# Nanobody replacements against leukocyte cysteine proteinase inhibitor 1-like from Hemitrygon akajei

Target sequence: MEANRTPIWSDPKEADASVQMIADKVRDVVEKMIRATVAIYRANIYRKQDHPDMTGTMYLIKVDIGVPTNYLHMEVYVPHDSESSESILLSVVENYKSKDTLDSLV

Starting nanobody (numbered sequentially, like the target): QVQLVESGGGLVQAGGSLRLSCAASGITINDNVFAWYRQDPGKQRALVARILDGLPTEYDDSVKGRFTISRDNAKNTVHLQMNSLKPEDTAVYYCNAVDYEARQTYWGQGTQVTVSS

Predicted complex (target, then binder):
């Protein structure tokens, strides 16, 4: 068993309704970051990172905004024990293509 | 009114170091997400480093081991220590803040870093 080091992202999975909800909660800030209002905002692929020492779950989410050359990759933190189901947008980067690998933004 | 003011950019020879500073007013650095982005001409801003209290700091793979993001709570300032600089590190660097409670984001005006060979 390898030593306990930096947690590893899960393999990419197709987003489901729960991932879409996570993305939706940060949509208004995402639109402010990219300086655009989008008509399409659909979570496509995601990866997650959950480690025993973390107080929540980290998500990497690829978001389809209806532009073939402008998918978003975003990193969102969801605390485990928050009073509400809050989502914290950590970073977002534009101008990915659909088939671009969903890697850590940093 | 929230303001982010970057400083510390300039011209440096390859192998050198720079320390960028982002002085924040109207927003506290402990409670919010702060990041450094870089922008090359004609491209989107790319994430370099990110910090939020309680989470591990994160770095783009190209700068790991060379750059360090940190906070100075007394001065309400976020820093980027840039060591072992390479010509490909040449870009405009921007400080970014995400205030997740206010649902706002803020950008500095940018500071130029130029690394000559």

All structures and binding effects below came from computation, and none was measured.

## 1. R103→G

In the binder's CDR3, R103 formed a salt bridge with target D28 and hydrogen-bonded to the K25 backbone, while its own backbone bonded to target K32. Put simply, R103→G was predicted to make the binder stick far less tightly. No reliable pose emerged. Removing the side chain probably cost the charge pairing and loosened the loop.

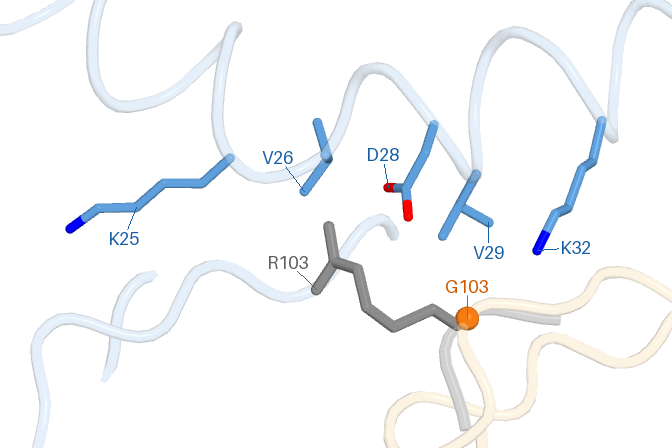
R103→G, overlaid on the incumbent's pose near target K25, D28 and K32, with the old side chain gray, the replacement orange and target residues blue. The close-ups each come from a single predicted structure, whose polar contacts are dashed; some don't hold up in repeat predictions, and the text doesn't count them.

## 2. L55→Y

Binder L55, in CDR2, rested against target Y77 and L90. Predicted engagement of the target by the L55→Y mutant waned sharply. Its placement was uncertain, but a bulky, hydroxyl-bearing ring may have fitted this hydrophobic patch poorly.

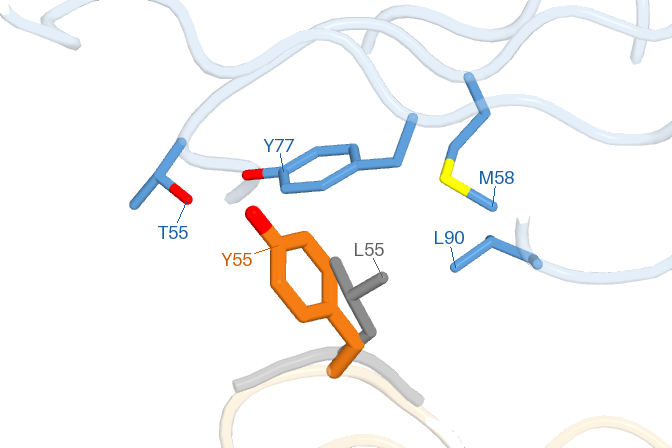
L55→Y, overlaid on the incumbent's pose beside target M58, Y77 and L90.

## 3. L52→P

L52, also in the binder's CDR2, only grazed target I88 and L90. The computed effect of L52→P on binding, judged against the incumbent, was a reduction. The complex could not be modelled with confidence. Proline restricts the backbone and may have distorted the loop.

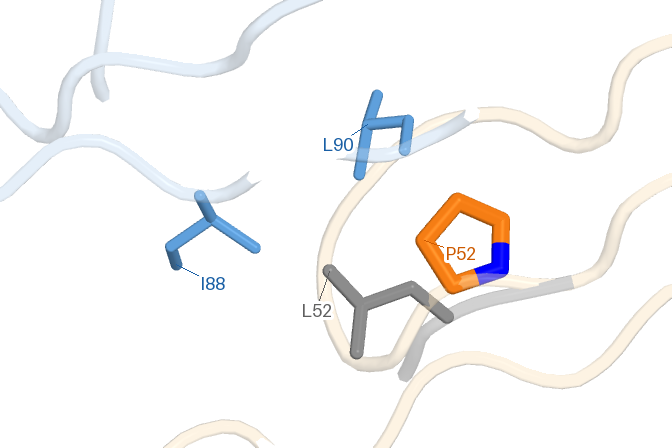
L52→P, overlaid on the incumbent's pose near target I88 and L90.

## 4. L52→I

This mutant put leucine's isomer at the same glancing contact with target I88 and L90. For this binder, L52→I was predicted to hinder binding severely. There was no dependable pose, and such light contacts did not explain the loss. Branching nearer the backbone perhaps disturbed CDR2.

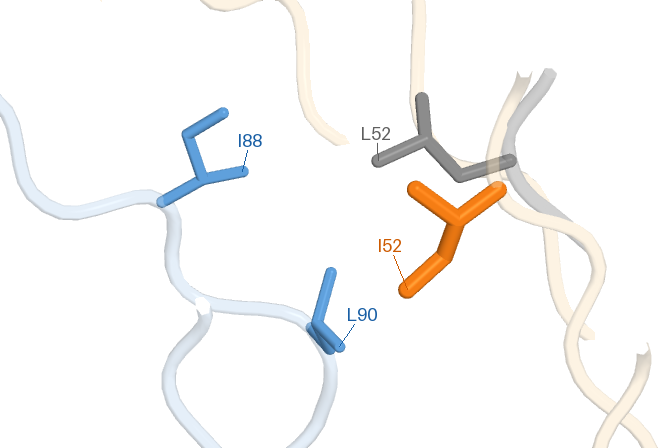
L52→I, superimposed on the incumbent's pose next to target I88 and L90.

## 5. L55→F

Phenylalanine replaced the CDR2 leucine lying on target Y77 and L90. In short, L55→F made the modelled binder hold the target much less tightly. No trustworthy arrangement was found. Since this ring lacked tyrosine's hydroxyl, shape seemed a likelier problem than polarity.

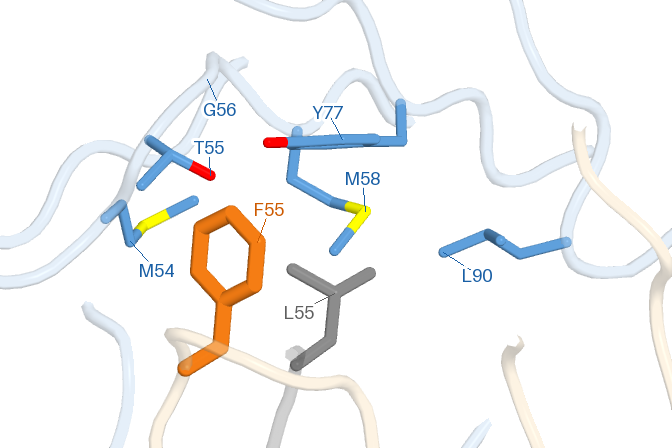
L55→F, shown among target M54, M58, Y77 and L90.

## 6. N96→Q

Binder N96, at the base of CDR3, sat against target M33. Computed engagement by the N96→Q mutant fell steeply, and its position on the target was unresolved. Glutamine kept the amide but added a methylene, possibly more than the space beside M33 allowed.

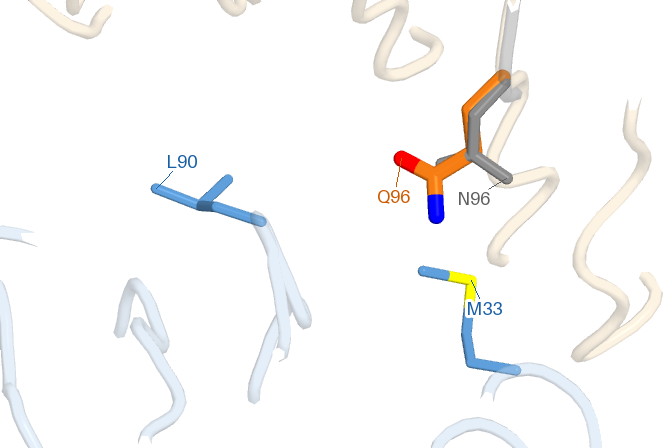
N96→Q, overlaid on the incumbent's pose near target M33 and L90.

## 7. L52→M

Flexible methionine replaced the CDR2 leucine that brushed target I88 and L90. Against the incumbent, the predicted effect of L52→M was a reduction in binding. M52 skimmed the same residues, while binder T105 lost its packing on target K32. That distant change suggested a small shift of the whole binder, with nothing gained locally.

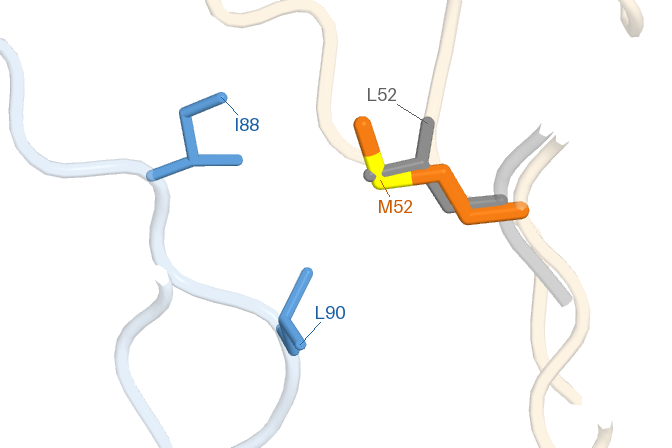
L52→M, shown with target I88 and L90.

## 8. E58→D

Binder E58, in CDR2, leaned on target V106. E58→D was expected to hinder binding greatly, and it yielded no credible pose. Aspartate kept the negative charge on a shorter arm, which may have compromised the packing against V106.

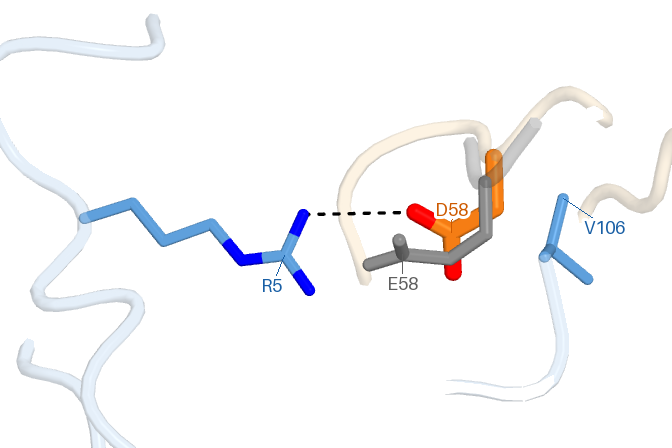
E58→D, shown near target R5 and V106.

## 9. E58→R

This replacement reversed the charge of the CDR2 residue touching target V106. Put simply, E58→R was predicted to make the binder stick more tightly, and the mutant became the incumbent. R58 still reached V106 and now packed on target E75, forming a salt bridge with it. Elsewhere, binder V98 gained contact with target M33. A long, positive side chain plausibly suited the acidic E75, already paired with binder R50, better than either acid had.

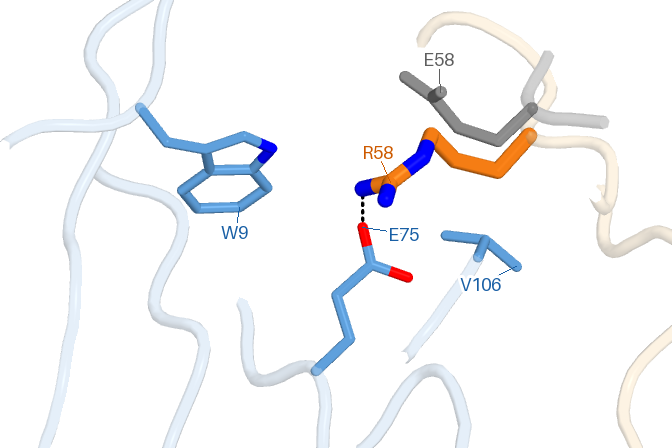
E58→R, shown with target W9, E75 and V106.

## 10. R103→I

In the incumbent, now carrying R58, CDR3's R103 paired with target D28, lay against V29 and hydrogen-bonded to K25 and K32. Modelled engagement by the R103→I mutant dropped drastically, leaving no convincing pose. Isoleucine could in principle pack on V29, but that apparently did not substitute for arginine's polar interactions.

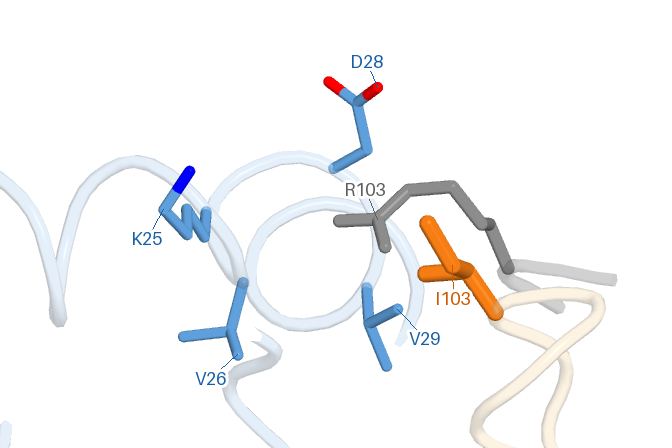
R103→I, shown beside target K25, D28 and V29.

## 11. L52→Q

A polar amide replaced the CDR2 leucine at the fringe of target I88 and L90. The computed effect of L52→Q, relative to the incumbent, was a large reduction in binding. The binder could not be placed reliably. With every replacement here faring worse, leucine seemed to matter beyond its faint contacts, perhaps by supporting the loop.

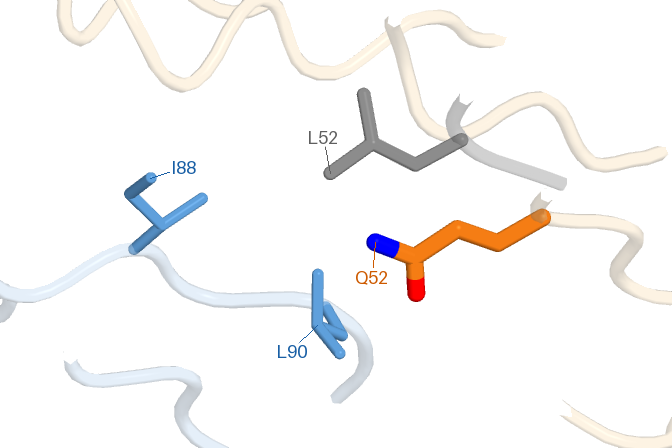
L52→Q, shown next to target I88 and L90.

## 12. L55→M

In the incumbent's CDR2, L55 touched target M54 as well as Y77 and L90. For this binder, L55→M was predicted to impair binding heavily. The pose was indeterminate. Hydrophobicity alone appeared insufficient, and the patch probably preferred leucine's compact, branched shape.

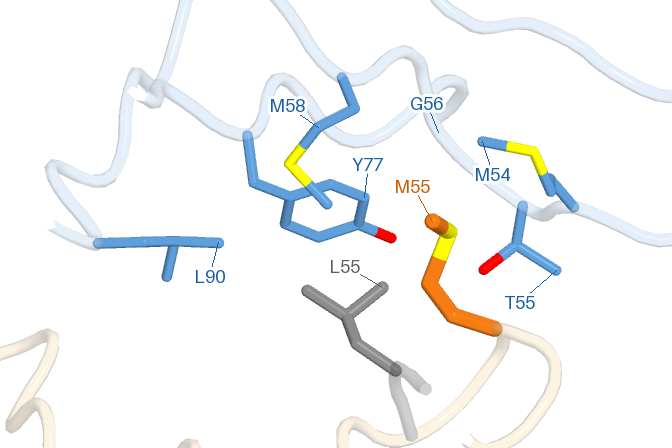
L55→M, shown among target M54, M58, Y77 and L90.

## 13. R103→Y

Tyrosine replaced the CDR3 arginine that reached target D28 and the K25 backbone. Plainly stated, R103→Y made the modelled binder stick far less tightly. No well-defined complex resulted. Tyrosine offered bulk and a hydrogen-bond donor, but the missing salt bridge likely mattered more.

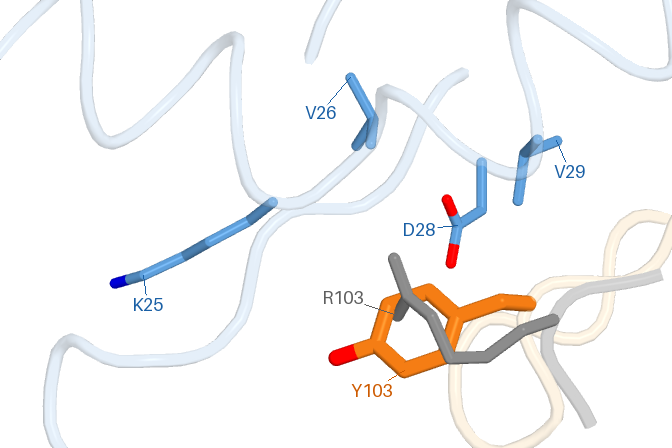
R103→Y, shown near target K25, D28 and V29.

## 14. R103→E

This mutant reversed the charge of the CDR3 residue paired with target D28. Predicted engagement by R103→E waned greatly, and no pose could be trusted. Glutamate might have repelled D28, although the uncharged replacements fared badly too, pointing to the loss of arginine as the common cause.

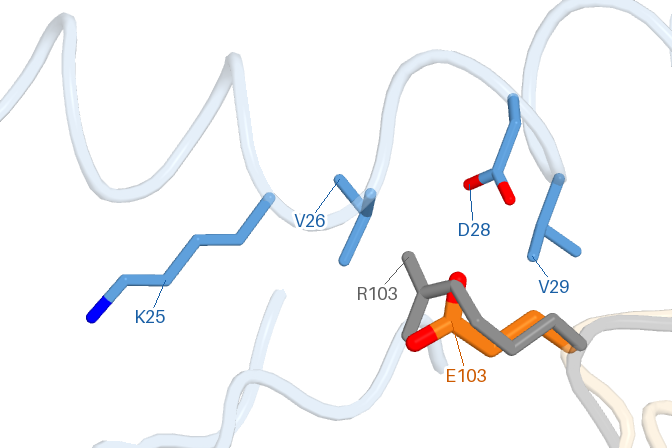
R103→E, overlaid on the incumbent's pose by target K25, D28 and V29.

## 15. L55→F

Phenylalanine was tried again in CDR2, this time alongside R58, where leucine contacted target M54, Y77 and L90. The computed effect of L55→F, judged against the incumbent, was a reduction in binding. F55 kept Y77 and L90 but exchanged M54 for target M58. The ring could thus be accommodated, though seemingly with a poorer fit than leucine.

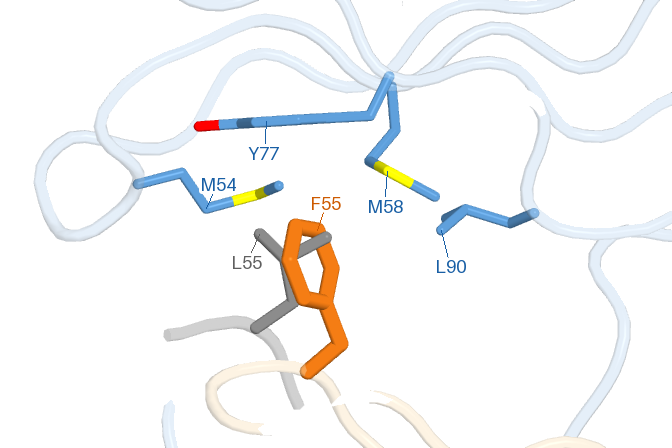
L55→F, shown with target M54, M58, Y77 and L90.

## 16. T105→A

Binder T105, in CDR3, lay against target K32 and M33. For this binder, T105→A was predicted to help binding, and the replacement was kept. A105 preserved that packing, and its binder neighbours gained contacts: Q104 met target K32, while framework W107 hydrogen-bonded to the M33 backbone and packed on target R35. The smaller side chain probably let this stretch settle closer to the target helix.

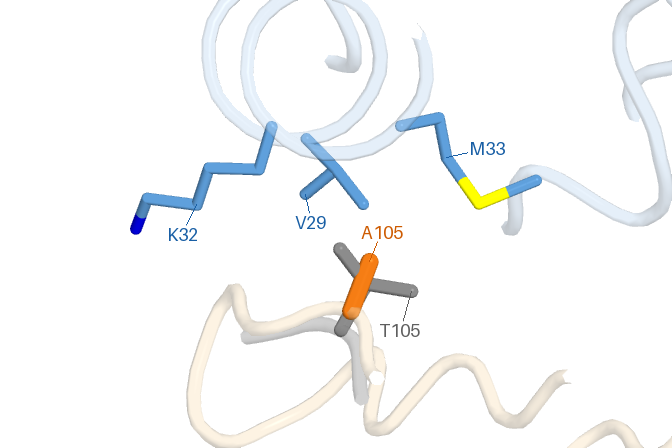
T105→A, shown beside target V29, K32 and M33.

## What the predictions favored

The best design carried E58→R and T105→A. It was predicted to bind far better than the starting nanobody, with a confidently modelled interface.

Final nanobody: QVQLVESGGGLVQAGGSLRLSCAASGITINDNVFAWYRQDPGKQRALVARILDGLPTRYDDSVKGRFTISRDNAKNTVHLQMNSLKPEDTAVYYCNAVDYEARQAYWGQGTQVTVSS

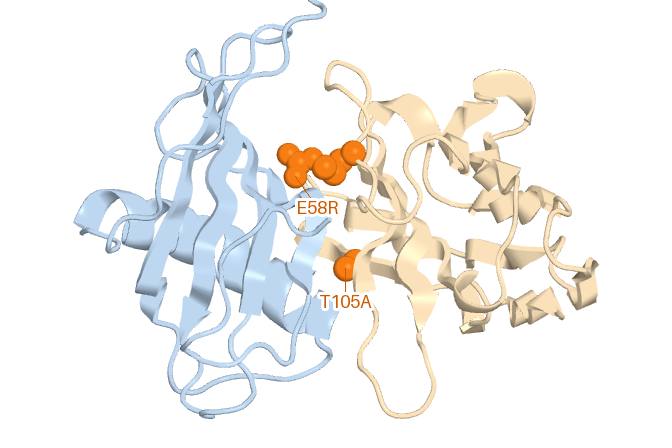
The whole final complex, with the target pale blue, the binder pale orange and side chains differing from the start as orange spheres.

Along the target helix, the predictions favored arginine at binder 103, pairing with D28 and reaching the K25 backbone. They preferred small alanine to threonine at binder 105, against target K32 and M33, and asparagine to glutamine at binder 96. Binder Y37, V98 and W107 also packed on M33, though none was varied.

On the target's strands, the predictions favored positive charge facing E75, supplied by binder R58 alongside the untested R50. Leucine was preferred at binder 55, on target M54, Y77 and L90, and at binder 52, despite its light contact with I88 and L90.

The choices to avoid, by these predictions, were an acid at binder 58, loss of the arginine at 103, a longer amide at 96, aromatic rings or methionine at 55, and even conservative replacements at 52.